Side-chain replacements in a minibinder against an ESAT-6-like protein

Target, an ESAT-6-like protein from Euzebya (possibly one domain): MSVIRANHEEITRMAGRVGQAAVVAQEEIASCRSQLSSLNDSFTGETAAAFQTRYEEWNTAAAELTTALDTLGRWLQERGDLIAEWDTRNAASVLS

Starting binder, 69 residues: EKESDKEELLEILLEVARAIKKFEDASAETGIPTTATIELTKIVADIYEELNDDPDTFVLDDDDDDEDD

Predicted complex (target, then binder):
Amino acid sequence: MSVIRANHEEITRMAGRVGQAAVVAQEEIASCRSQLSSLNDSFTGETAAAFQTRYEEWNTAAAELTTALDTLGRWLQERGDLIAEWDTRNAASVLS
Amino acid sequence: EKESDKEELLEILLEVARAIKKFEDASAETGIPTTATIELTKIVADIYEELNDDPDTFVLDDDDDDEDD
Repeated sequence: MSVIRANHEEITRMAGRVGQAAVVAQEEIASCRSQLSSLNDSFTGETAAAFQTRYEEWNTAAAELTTALDTLGRWLQERGDLIAEWDTRNAASVLS
Repeated sequence: EKESDKEELLEILLEVARAIKKFEDASAETGIPTTATIELTKIVADIYEELNDDPDTFVLDDDDDDEDD
């Protein structure tokens, strides 16, 4: 069984899934941010202050999610690339 | 080094899971629901399962070729 070949292809596929899901999430985040901004503008007084706090927390959570997904996707892509490079060098050696 | 790589991935996965939950909670607090996290949760679970089933999948130095004999 050759785990090396399957590993880099599977890891790269996982990185792509993360990247695609992150794009979809960013699109929903942008849409939600627009809606929340409009709601935030429509409130006054104590209601506005309370909602502003929730909006700020939401923005922080969205940023943290974006950062975490970027870290995961980059880690997987870099790992997949390293294993693919290793496999290419070792395959040339083994096949001879 | 393998243990460090596996621990690094696990930590990243845990941070993603925490970020997903925090975002879902924050979205609920605003009254605008999100479905963006459904696929993300599935991806995290899939990667976590692969890490449990074959942790060497994510590691550069793989010893499995010698042990399959």

The site ran along the target's helices, where nonpolar residues such as M14, W58, L65, L72 and W75 lay among charged ones such as R17, E28 and R79. The binder covered it with two helices and adjoining loops. All structures and effects described here were model predictions, untested by experiment.

Below, "position" always refers to the binder, and names such as W58 belong to the target unless marked otherwise. Each mutant was compared with the parent sequence, the best design up to that point.

Mutant 1. With F to Y at position 23, T to L at 30, E to T at 50 and T to K at 57, the target was predicted to find the binder a tighter partner. Leucine kept threonine's contacts with L36 and W58 and also reached F51 and R54, while lysine added a salt bridge to E10. Positions 23 and 50 kept their partners. Broader nonpolar packing and the charge pair were plausible contributors, though neither was isolated. This became the parent sequence.

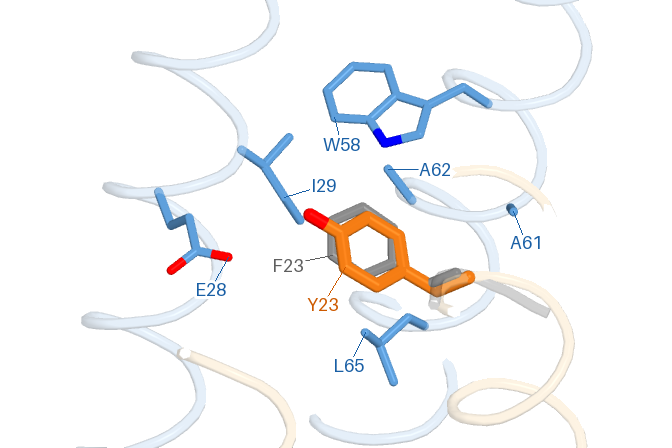
F to Y at position 23 near target E28, I29, W58 and L65, with the old side chain gray, the new one orange and the target blue. Dashes in these pictures mark polar contacts in a single prediction; some don't hold up in repeat predictions, and the text doesn't count them.

Mutant 2. As a result of Y to D at position 23, L to Y at 30, I to D at 43 and I to V at 47, much predicted affinity was lost. Aspartate at 23 retained only L65 from the ring's broad contact, and tyrosine at 30 left L36, F51 and W58. Aspartate at 43 paired with R17 but released V18, while valine shifted from L72 to M14 and L76. Putting charges into nonpolar packing sites was probably costly.

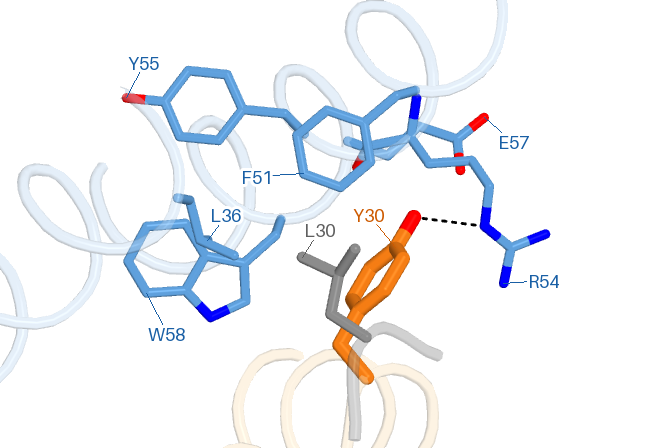
L to Y at position 30 near target L36, F51, R54 and W58.

Mutant 3. With V to T at position 16 and D to E at 62, the binder was expected to bind much as before. Threonine, similar to valine in shape but more polar, kept A68 and lost L72. The longer glutamate settled against W86. The parent sequence was retained.

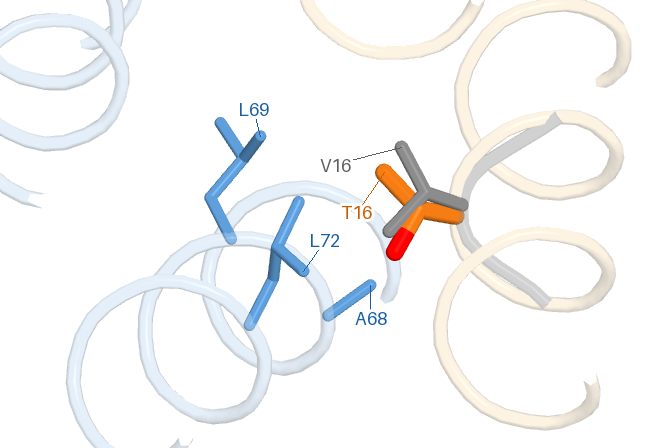
V to T at position 16 near target A68, L69 and L72.

Mutant 4. There was reason to expect that E to R at position 11, V to T at 16, T to P at 35 and D to E at 62 made binding stronger. Proline packed on E28, replacing a backbone hydrogen bond, and binder Y23 and K57 gained hydrogen bonds to E28 and N7, respectively. Mutant 3 had shown the replacements at 16 and 62 to be neutral together, which pointed to 11 or 35. Arginine made no lasting contact, but proline may have steadied the start of the second helix. This became the parent sequence.

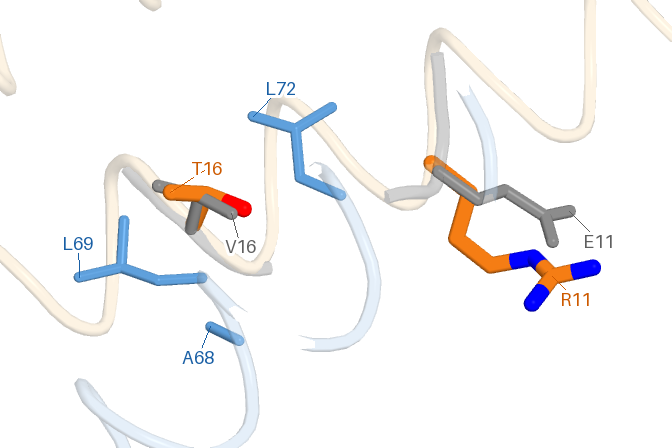
V to T at position 16 and E to R at 11, with target A68, L69 and L72.

Mutant 5. When D to K at position 5, A to N at 19, L to P at 30 and A to K at 36 were made, predicted recognition deteriorated sharply. The binder shifted on the target. Position 5 lost its salt bridge to R79, positions 19 and 30 lost their packing, and lysine at 36 only grazed E28. Proline, lacking a backbone amide hydrogen, may have disrupted the first helix.

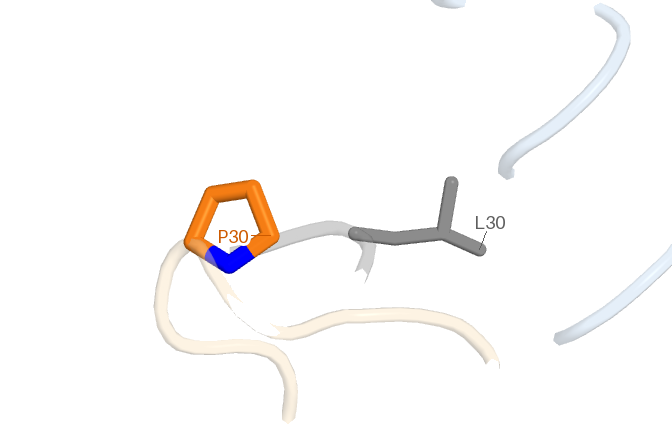
L to P at position 30, with the parent binder laid onto the mutant's pose and no target residue near enough to draw.

Mutant 6. Given L to R at position 9, A to Y at 26, L to K at 30 and K to L at 57, the modelled target found the binder a far looser partner. Arginine still lay on W75, but the hydrogen bond from binder E8 to that ring disappeared. Tyrosine spread onto E57 and A61, lysine gave up L36 and F51, and leucine kept only N7. Charges at the formerly nonpolar positions 9 and 30 were plausible culprits.

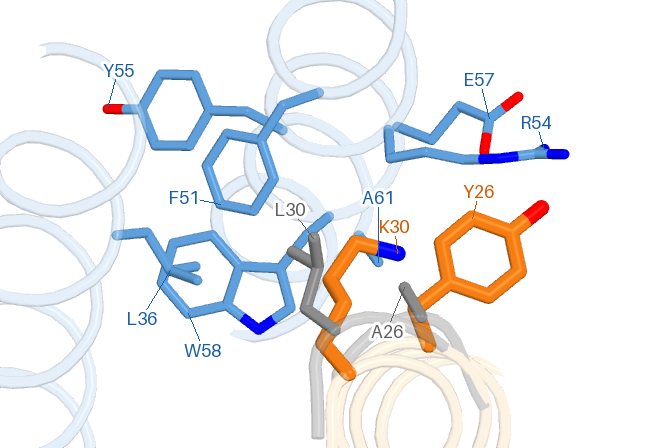
L to K at position 30 and A to Y at 26, near target L36, F51, R54, E57 and W58.

Mutant 7. After I to N at position 12, K to W at 22, A to H at 36 and K to Y at 57, predicted affinity was essentially neither gained nor lost. Asparagine loosened the packing on T71, L72 and W75, and the salt bridges to E64 and E10 vanished. Histidine stayed on A25 and E28. Tryptophan's new contacts, including a hydrogen bond to E57, may have compensated. The parent sequence stood.

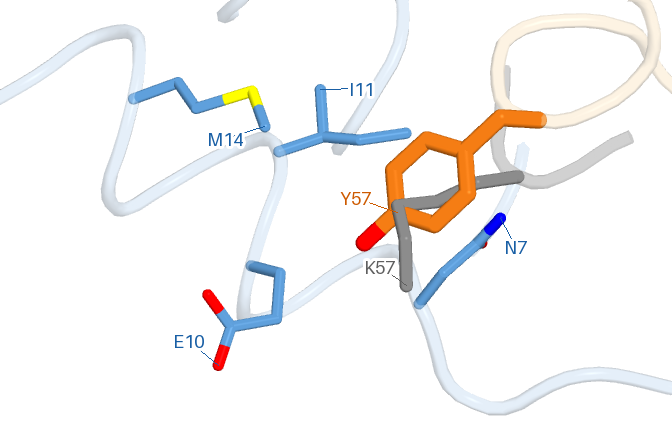
K to Y at position 57 near target N7, E10, I11 and M14.

Mutant 8. With D to E at position 46 and T to S at 50, the binder seemed likely, in the model, to bind about as avidly as before. Glutamate preserved the salt bridge to R17. Serine, lacking threonine's methyl group, only brushed M14, a contact that apparently mattered little. Neither replacement was kept.

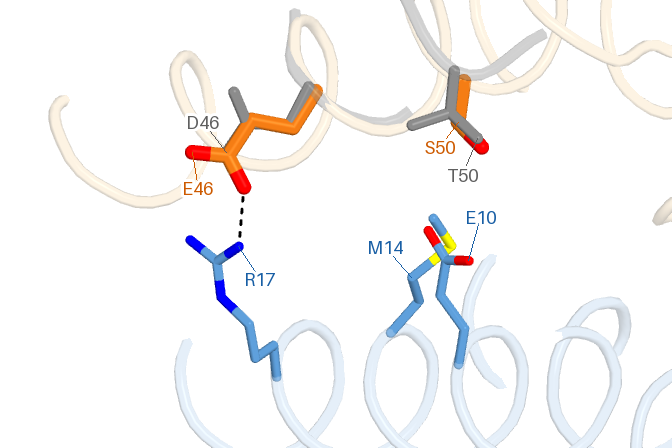
T to S at position 50 and D to E at 46, near target E10, M14 and R17.

Mutant 9. K to R at position 21 and L to T at 60 were expected to make binding neither appreciably stronger nor weaker. Neither basic side chain engaged the target steadily. The shorter threonine held L82 and I83 without W86, suggesting that this contact was dispensable. The parent sequence remained.

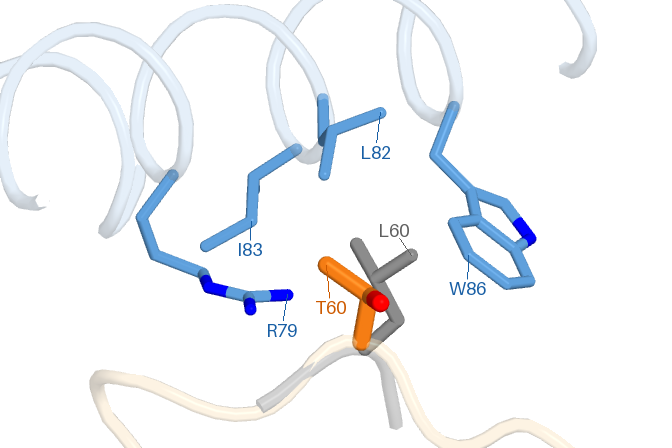
L to T at position 60 near target L82, I83 and W86.

Mutant 10. When K to N at position 22 and V to M at 59 were made, predicted recognition continued almost unaltered. Methionine, like valine, scarcely reached I83. Asparagine dropped the salt bridge to E64, which, as mutant 7 had suggested, seemed to contribute little. Both replacements were set aside.

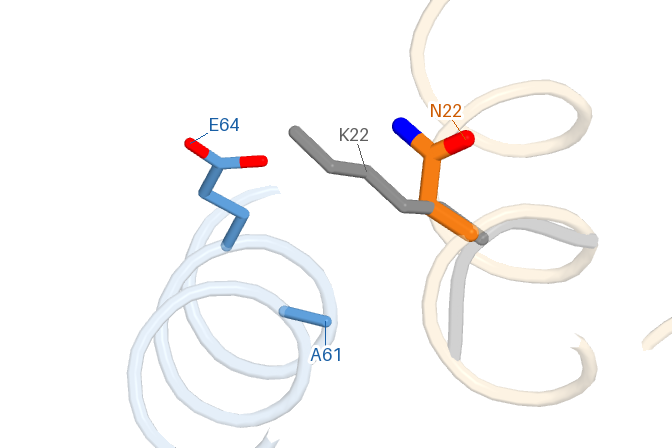
K to N at position 22 near target A61 and E64.

Mutant 11. With D to E at position 5 and L to W at 30, the target was predicted to find the binder a largely unchanged partner. Glutamate maintained the pairing with R79. Tryptophan covered all of leucine's partners and added Y55, so the patch appeared to accept extra bulk without rewarding it. The parent sequence was kept.

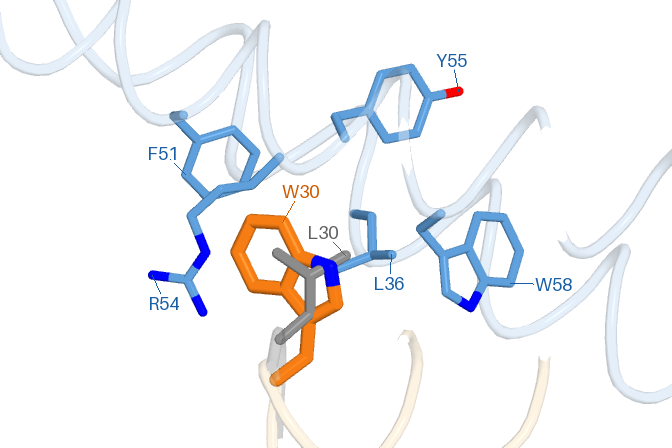
L to W at position 30 near target L36, F51, R54, Y55 and W58.

Mutant 12. As a result of I to V at position 12, A to L at 36, L to D at 40 and V to A at 59, computed affinity fell steeply. Valine lost W75, and leucine at 36 abandoned V24, A25 and E28 for L65. Aspartate withdrew from L65 and L69, while position 59 remained marginal. Since mutant 7 had tolerated looser packing at 12 and a larger residue at 36, the charge at the nonpolar position 40 was the leading suspect.

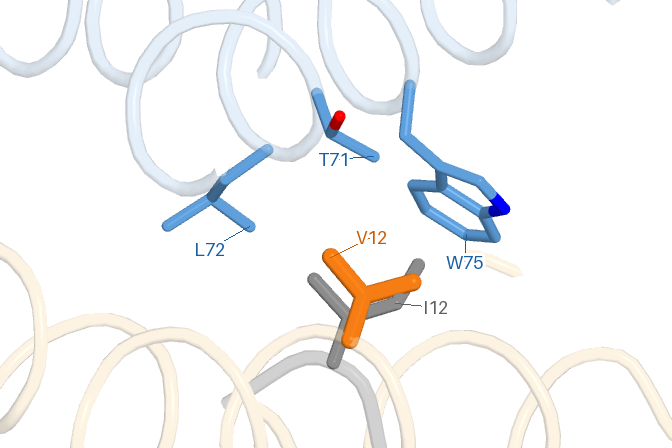
I to V at position 12 near target T71, L72 and W75.

Mutant 13. With S to H at position 27, A to S at 36, E to A at 39 and K to M at 57, the binder was predicted to bind much as before. Histidine kept the hydrogen bond to W58 and added packing, while serine kept the backbone bond to E28. Alanine gave up R17, which binder D46 still engaged. Methionine packed as lysine had, without the charge, again suggesting that pairing with E10 was optional. None was carried forward.

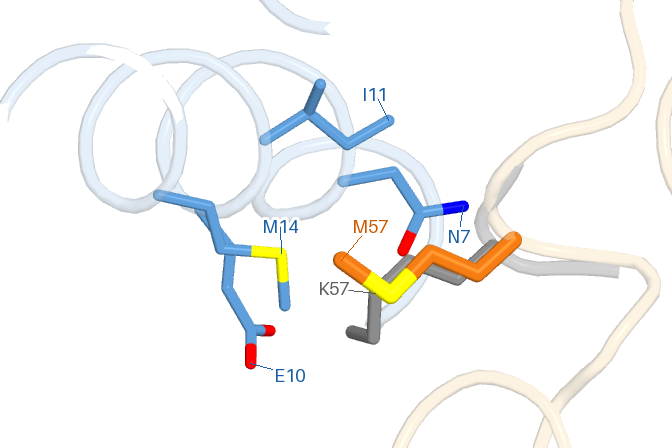
K to M at position 57 near target N7, E10, I11 and M14.

Mutant 14. There was reason to expect that P to N at position 33 and L to M at 60 left binding about equally strong. Position 33 remained on the fringe of E28. Methionine held I83 and W86 but not L82, a further sign of tolerance in this loop. The parent sequence stood.

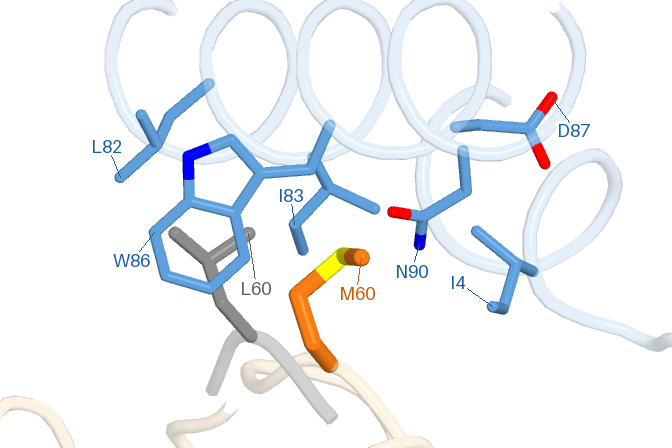
L to M at position 60 near target L82, I83 and W86.

Mutant 15. When I to V at position 20 and A to V at 26 were made, modelled recognition scarcely changed. Valine at 20 sat more firmly on L65, and valine at 26 rested on W58 as alanine had. These conservative replacements preserved the nonpolar surface, and neither was kept.

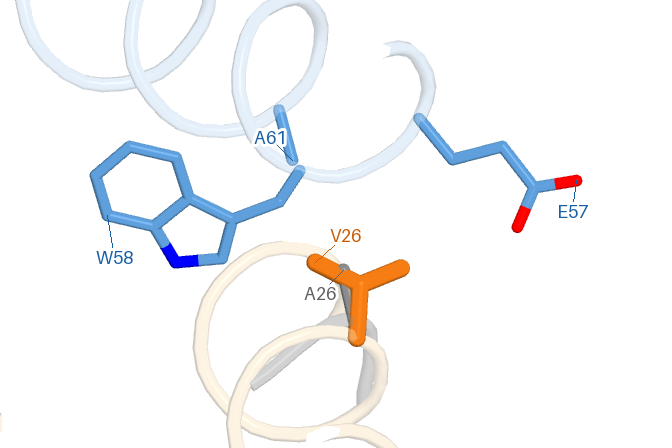
A to V at position 26 near target E57, W58 and A61.

Mutant 16. Given L to M at position 9, P to D at 35, E to Q at 39 and D to Y at 46, the target was predicted to find the binder a looser partner. Methionine extended from W75 to L72 and L76, and tyrosine reached E10 and M14. However, R17 lost its acidic partners, and aspartate put a like charge near E28 where proline had packed. Either change could have outweighed the new contacts.

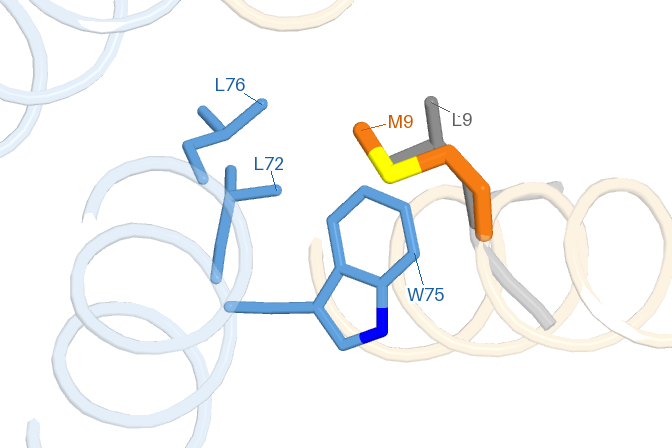
L to M at position 9 near target L72, W75 and L76.

Mutant 17. As a result of D to V at position 5 and D to E at 63, predicted affinity was gained. Valine traded the salt bridge with R79 for packing on W75 and R79. Glutamate, longer than the previously idle aspartate, took over the salt bridge. The pair thus appeared to add nonpolar contact while keeping the arginine's charge matched. Both replacements were kept.

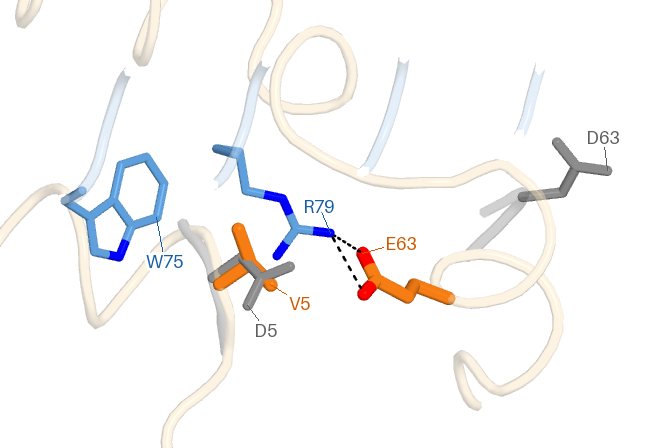
D to V at position 5 and D to E at 63, near target W75 and R79.

Mutant 17, which also carried the replacements of mutants 1 and 4, was the best design overall. Its interface was modelled with confidence, and its predicted binding far exceeded that of the starting binder.

Final binder: EKESVKEELLRILLETARAIKKYEDASAELGIPTPATIELTKIVADIYETLNDDPDKFVLDEEDDDEDD

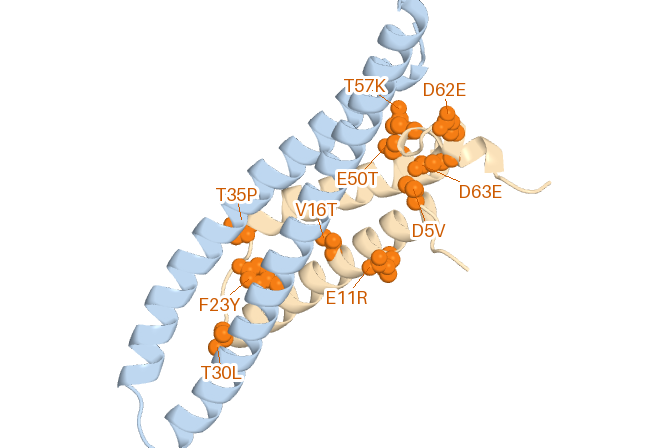
The final complex, with the target pale blue, the binder pale orange and side chains differing from the start as orange spheres.

The predictions favored a nonpolar core along the target's helices. It comprised an aromatic ring at position 23 against I29, W58 and L65, leucine or tryptophan at 30 against L36 and F51, and aliphatic side chains at 40 and 43 against L65, L69 and V18. Binder V5, L9 and F58 covered W75. Around this core, the predictions favored an acid for R17, especially at 46, and glutamate at 63 for R79. Proline at 35 and a long side chain at 57 accompanied gains, while positions 22 and 60 tolerated variety.

The predictions disfavored charges at positions 9, 23, 30, 40 and 43, proline or tyrosine at 30, and leaving R17 without an acidic partner. Each of these came with other replacements, so their individual costs remained inferences.